# Side-chain replacements in a minibinder for a DUF29 protein

The target is a DUF29 domain-containing protein from a Geminicoccaceae bacterium.

Target sequence: MATDMQRLYDEDFYAWTQAQARELRRFAEARPNLPLDLPHLALEIRDLGKEQRNAVRSLVRHILVHLLLLRFSPATEPRRGWQAEVAAARADAADRLTATLQRGLQRELPKLYTQARSLTRLRLEDHGEPTDLPEDCPFRLARVLDESWYPDHEAMLRR

Starting binder sequence: NKDDDDDDEEIEKLIKILIFLSIRLYEYYKKMSKKITKTRAKILSIFYQILEFLDFVSKNPKFKDEAKKYKEIIFELIKSLKQ

Structure prediction before any mutation:
């Protein structure tokens, strides 16, 4: 038990917060009269994991917005800035990613893309640019997270 | 007393869980590349709750020395987080 929990912490902080919270809730059920609010503590630990997950989701959405701008916006002047936004968000995501969170991102990528698409269309409209973006995510998660890759503009891909 | 011994074993287990949990939360915060004030506040709140629990169990002579030792550890973690 303790060895498994230590391994989990070392390998996957998100999974550890969920497992630790469950262990605290089991303790609370067995010993309800302790002067420590174990159910509330379990929720606080679980919430730390959710905060990490939510931060990662927000970073991926931010990356997707800027990958869409790089692929589909005709603007050239802001491209270096967009690449910098992607690089920063990828670094921040890498600091937070775990195997469990990456599997979750794979399942949730369509939803995150839909949100990113909506945000990106608003930015394109603000600049009078075409808002035709693919209905389905044109990037695999591995590409979204690849620190060495940026999309070429779509016109260049047609060649 | 058998029931007292079982309770003492569960209290000892909980003390160890809470101490390892405290160290893990401290390390999690220290590893963050961008420190989040809300996360720091939550971890400090957890540490203060654990200190109160350790004060409670220290009234039992069996745990007095252990609780004192662990309170000192938690206090140092709090001091480090507030700097």
């Amino acid at each position: 038990m303790a060895t498994d929990m230590q391994r989990l912490y070392d390998e996957d902080f998100y999974a550890w917060t969920q497992a630790q919270a469950r262990e605290l809730r089991r303790f609370a059920e067995a010993r309800p009269n302790l002067p420590l609010d174990l159910p509330h503590l379990a929720l606080e630990i679980r919430d730390l994991g959710k905060e990490q997950r939510n931060a990662v989701r927000s970073l991926v959405r931010h990356i997707l917005v800027h990958l869409l701008l790089l692929r589909f916006s005709p603007a050239t002047e802001p491209r270096r800035g967009w690449q910098a936004e992607v690089a920063a968000a990828r670094a921040d995501a890498a600091d937070r990613l775990t195997a469990t969170l990456q599997r979750g991102l794979q399942r949730e990528l369509p939803k995150l893309y839909t949100q990113a698409r909506s945000l990106t269309r608003l930015r394109l409209e603000d600049h009078g640019e075409p808002t035709d973006l693919p209905e389905d995510c044109p990037f695999r998660l591995a590409r979204v997270l690849d620190e060495s890759w940026y999309p070429d503009h779509e016109a260049m891909l047609r060649r | 007393n058998k029931d007292d011994d079982d309770d003492d074993e569960e209290i000892e287990k909980l003390i160890k869980i809470l101490i390892f949990l405290s160290i893990r939360l401290y390390e999690y915060y220290k590893k963050m590349s961008k420190k989040i004030t809300k996360t720091r506040a939550k971890i400090l709140s957890i540490f203060y709750q654990i200190l109160e629990f350790l004060d409670f169990v220290s009234k039992n002579p069996k745990f007095k020395d252990e609780a004192k030792k662990y309170k000192e550890i938690i206090f140092e973690l709090i001091k480090s987080l507030k700097q």

Nothing here has been measured in a laboratory: every structure and every effect on binding is a model's prediction.

## E10→F

Does E10→F, in the binder's first helix, weaken predicted binding? No, it strengthens it. The glutamate lies against target F27 alone, while the phenylalanine also reaches target A30, R31 and L34. A nonpolar side chain probably suits this largely greasy patch better than an acid does. This design becomes the baseline, the best so far, on which further replacements are made.

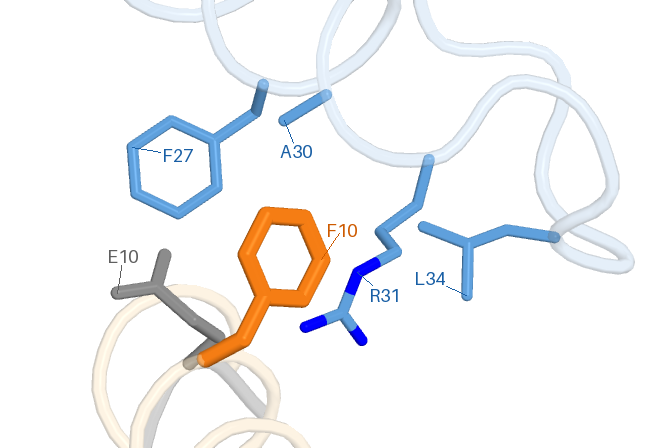
E10→F beside target F27, A30, R31 and L34, with the old side chain gray, the new one orange and target residues blue. These views use one predicted model apiece and draw its polar contacts as dashes; the discussion ignores those that don't recur across predictions.

## L21→Q + Y28→F

If we swap in L21→Q + Y28→F, is the binder expected to hold on any differently? Not really, so the baseline stays. In the first helix, Q21 keeps the leucine's contacts with target W16 and I45 and adds a hydrogen bond to target Q20. F28 still meets target F13 and gains target Q52, but loses a backbone hydrogen bond with target Y9. The gains and losses may cancel.

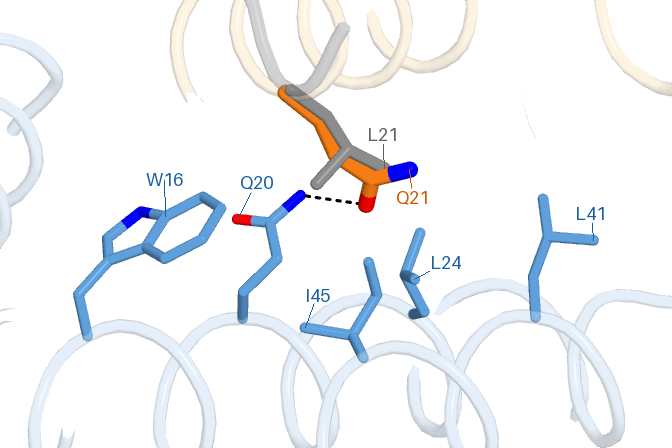
L21→Q among target W16, Q20, L24, L41 and I45.

## R24→A + K42→I + I46→K

In what direction, if any, would R24→A + K42→I + I46→K move predicted binding? Downward, and the design is dropped. Alanine is too short to keep the arginine's contacts with target M5 and Q6. In the second helix, I42 loses the lysine's contact with target L48, while K46 hydrogen-bonds to target H40 but brings a charge beside nonpolar target L41. Any of the three could be responsible.

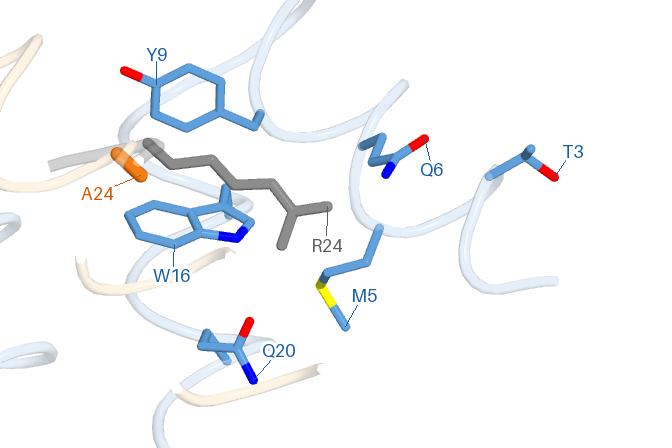
R24→A near target M5, Q6, Y9 and W16.

## L21→M + F53→S + F56→Q

Does L21→M + F53→S + F56→Q make for a weaker binder in the model? No, a stronger one, and it becomes the baseline. The flexible methionine adds target Q20, L24 and L41 to the leucine's W16 and I45, plausibly filling this mostly hydrophobic hollow better. In the second helix, S53 only grazes target L36, which the phenylalanine rested against, and position 56 shifts from target P35 to L36. The gain belongs to the three together.

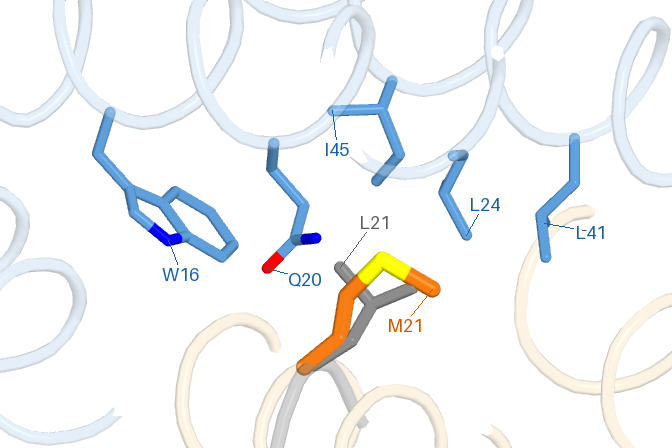
L21→M amid target W16, Q20, L24, L41 and I45.

## M21→T + Y28→F + Q56→M

With M21→T + Y28→F + Q56→M swapped in, does the predicted hold change? Hardly, and the baseline stands. The short threonine reaches only target W16. F28 exchanges target Y9 for Q52, and M56 touches target P35 as well as L36. Either the new contacts compensate, or the methionine's reach at position 21 matters less than it appears to.

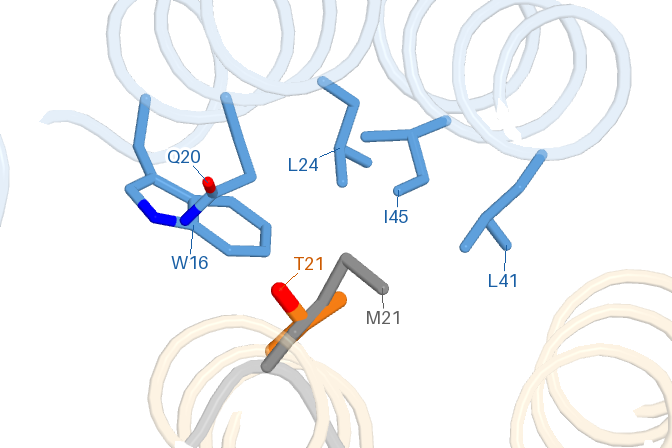
M21→T with target W16, Q20, L24, L41 and I45.

## E27→D

Which way, if any, does E27→D move computed binding? Neither way, so E27 remains. The glutamate in the first helix merely brushes target Y9, whereas the shorter aspartate rests against it and forms a hydrogen bond. That bond may be worth little more than the bonds to water it replaces.

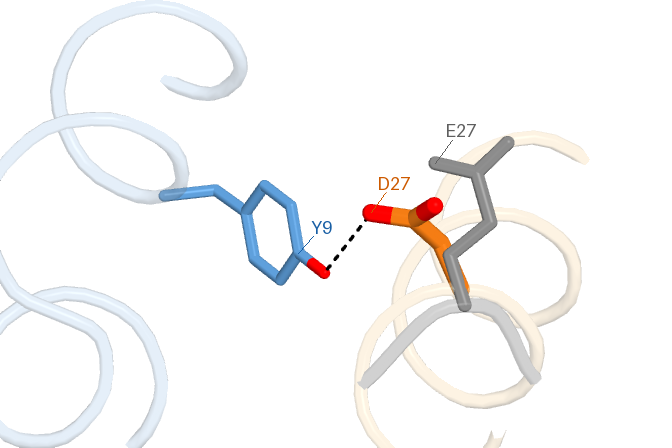
E27→D next to target Y9.

## R24→N + T39→S

Is R24→N + T39→S predicted to weaken the binder? No, binding is about unchanged, and neither is adopted. Asparagine loses target M5 but preserves the arginine's hydrogen bonds with target Q6 and Y9 and its packing against Y9 and W16, so a positive charge seems unnecessary here. In the second helix, serine, like threonine, only skims target L48.

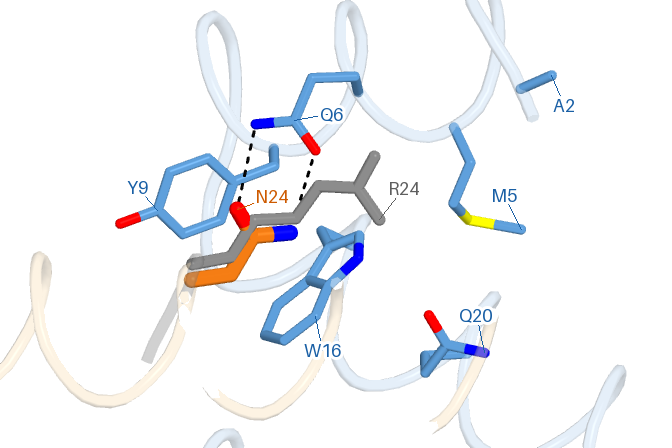
R24→N beside target M5, Q6, Y9 and W16.

## I17→L + I46→R

If we swap in I17→L + I46→R, is the modelled hold any different? Yes, it is far weaker, and the baseline is kept. Binder I17 normally sits against target E23 and F27, and binder I46 against target E44 and I45. The new design has no reliable placement on the target, so its contacts cannot be read. A long, charged side chain may fit poorly at 46, but the altered branching at 17 could also matter.

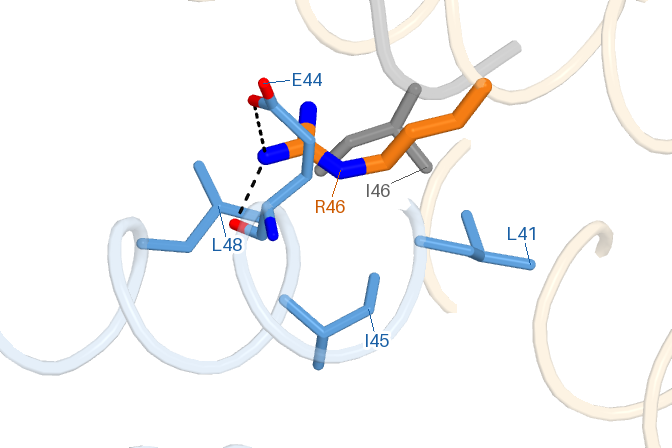
I46→R near target L41, E44, I45 and L48.

## I11→F + R24→W

Where would I11→F + R24→W take predicted binding? It stays put, as does the baseline. In the first helix, F11 settles against target L34, which the isoleucine scarcely reaches. Tryptophan covers the same target residues as the arginine, M5, Q6, Y9 and W16, without the hydrogen bond to Q6. Position 24 apparently accepts quite different chemistries.

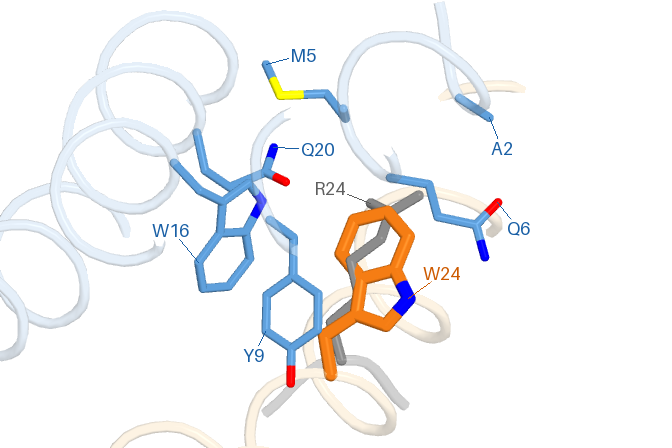
R24→W against target M5, Q6, Y9 and W16.

## D7→G + I11→F + K13→E

Does D7→G + I11→F + K13→E leave the binder weaker in the prediction? No, much the same, and it is not carried forward. Glycine gives up the aspartate's salt bridge with target R31, F11 again meets target L34, and E13 lies against target F27 as the lysine did. The salt bridge may be dispensable, or the added packing may cover its loss.

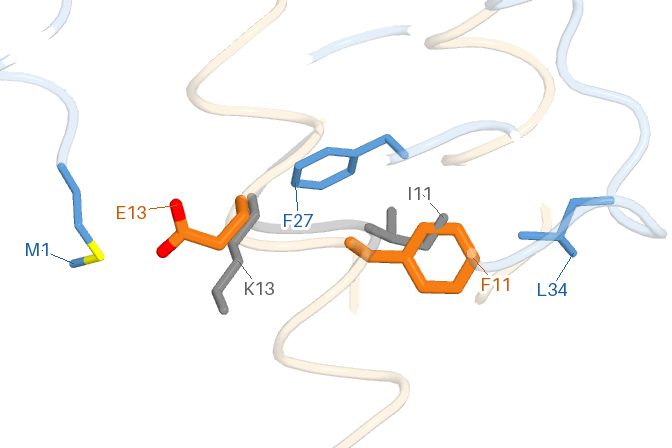
K13→E and I11→F with target F27 and L34.

## R24→N + M32→R

With R24→N + M32→R in place, is the binder expected to hold on differently? Yes, it holds on better and becomes the baseline. N24 again keeps the hydrogen bonds with target Q6 and Y9. In the loop between the binder's helices, M32 has no lasting contact, but arginine forms a salt bridge with target D95 and a hydrogen bond to its backbone. Neighboring binder S33 also gains a backbone hydrogen bond with D95. Since R24→N brought no gain alongside T39→S, this loop anchor is a plausible explanation, though M32→R is not tested alone.

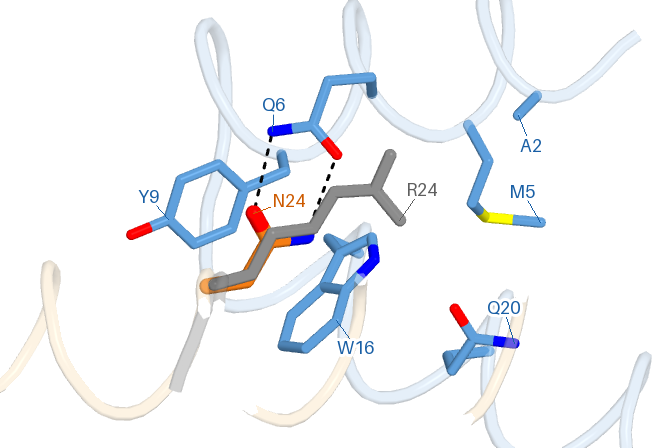
R24→N near target Q6, Y9, W16 and Q20.

## F10→V

In what direction, if any, would F10→V shift modelled binding? None to speak of, and F10 stays. Valine loses target R31 but still touches target F27 and L34, and binder I11 now meets L34 too. This suggests that nonpolar character matters more at position 10 than an aromatic ring does.

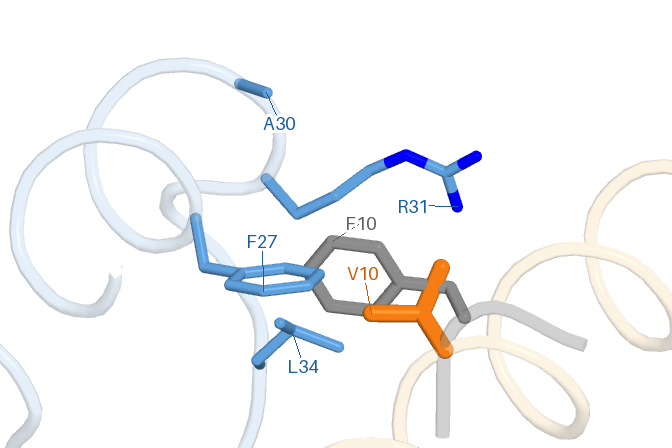
F10→V beside target F27, A30, R31 and L34.

## I36→V

Does I36→V weaken computed binding? No, it is essentially unchanged, and so is the baseline. Both side chains, in the binder's loop, make only glancing contact with target R96, so removing one carbon probably leaves little to lose.

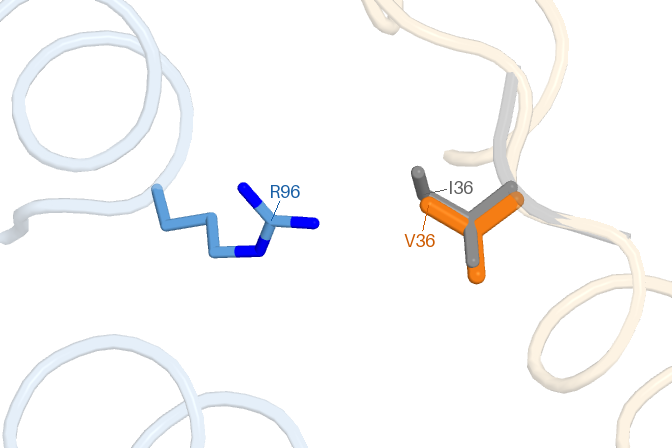
I36→V near target R96.

## K42→T

If we swap in K42→T, does the predicted grip differ? Not really, and K42 is retained. Threonine gives up the lysine's salt bridge with target E44, keeps contact with target L48 and hydrogen-bonds to target E51. Binder S45 picks up a hydrogen bond to E44, so this acidic stretch seems to accept more than one arrangement of polar partners.

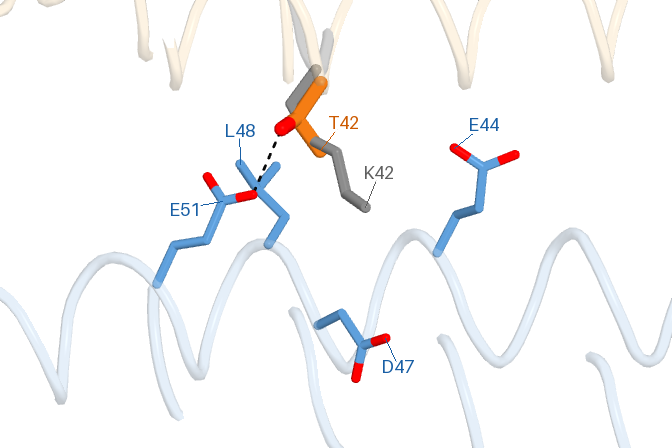
K42→T among target E44, D47, L48 and E51.

## I17→F + R32→K

Which way, if any, would I17→F + R32→K move expected binding? Downward, so the pair is set aside. Phenylalanine adds target Q20 and L24 to the isoleucine's E23 and F27. Lysine, though still positive, loses both of the arginine's links to target D95 and only grazes target R96, and binder S33 loses its backbone bond with D95. The loosened loop may be the cause, but so may crowding by the larger ring.

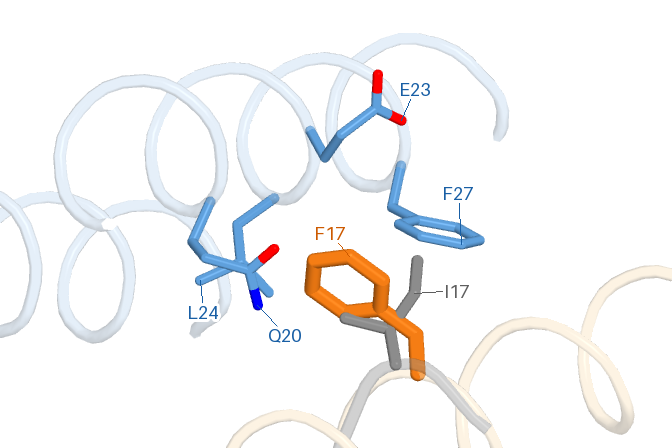
I17→F against target Q20, E23, L24 and F27.

## L25→Y + Q49→F

Does L25→Y + Q49→F make this a weaker binder in the model? Yes, far weaker, and the baseline remains. Binder L25 nestles among target F13, W16 and I45, while binder Q49, in the second helix, hydrogen-bonds to target H40 and E44. The model cannot place the new design with confidence, leaving no contacts to compare. Tyrosine may overfill the leucine's site, and phenylalanine's ring cannot make the glutamine's hydrogen bonds.

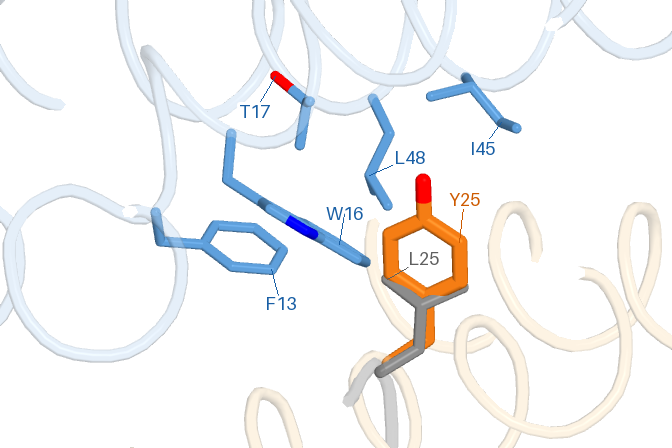
L25→Y among target F13, W16, I45 and L48.

## E12→S + Y28→F + S33→A

With E12→S + Y28→F + S33→A swapped in, does the computed hold change? Yes, the binder loses hold, and the design is not kept. Position 12 makes no lasting target contact either way. F28 still touches target F13 and Q52 but lacks the hydroxyl to hydrogen-bond with Q52. A33 loses the serine's bonds to target D95, and salt bridges from binder R32 to target D95 and binder K34 to target D92 disappear too. Losing this polar network is a plausible cause, though no single replacement can be blamed.

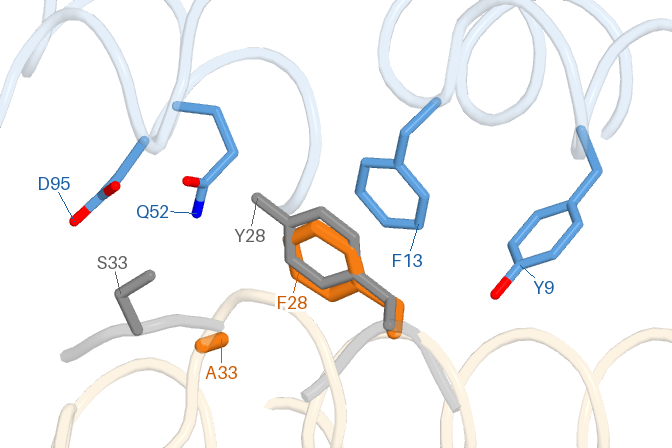
Y28→F and S33→A with target Y9, F13, Q52 and D95.

## The resulting binder

The best design combines E10→F + L21→M + R24→N + M32→R + F53→S + F56→Q. It is predicted to bind far better than the starting binder, and its modelled interface is a confident one.

Final binder sequence: NKDDDDDDEFIEKLIKILIFMSINLYEYYKKRSKKITKTRAKILSIFYQILESLDQVSKNPKFKDEAKKYKEIIFELIKSLKQ

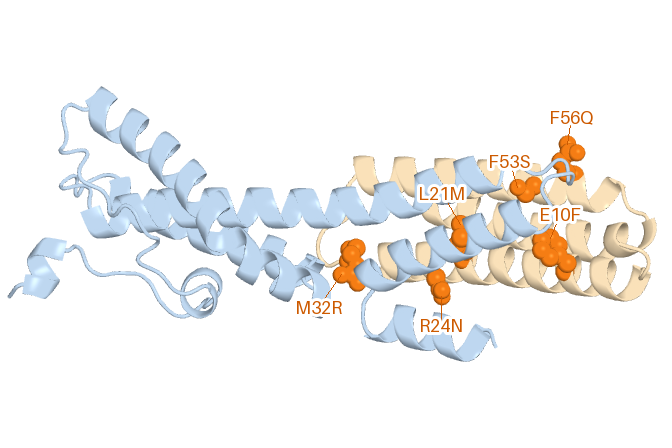
The whole final complex, with the target pale blue, the binder pale orange and side chains that differ from the start as orange spheres.

## What this target wants from a binder

The predictions favor a nonpolar face along the binder's first helix. Position 10 suits phenylalanine or valine, joining binder L14 and I17 around target F27. Binder M21 and L25 cover the patch around target W16, although position 21 tolerates polar residues in the combinations tried. At position 24, arginine, asparagine and tryptophan all serve against target Q6 and Y9.

Elsewhere, the favored design mixes polar anchors with packing. In its loop, R32 and S33 engage target D95, and K34 pairs with target D92. In its second helix, I46 lies against target I45 and L48, and Q49 hydrogen-bonds to target H40 and E44.

The predictions argue against combinations that strip the loop's bonds to target D95, put a positive charge at binder position 46, replace binder I17, or place aromatic rings at binder positions 25 and 49. Each warning comes from several replacements made together, so the individual culprits remain uncertain. An extra peripheral contact, such as binder D27 makes with target Y9, need not improve predicted binding.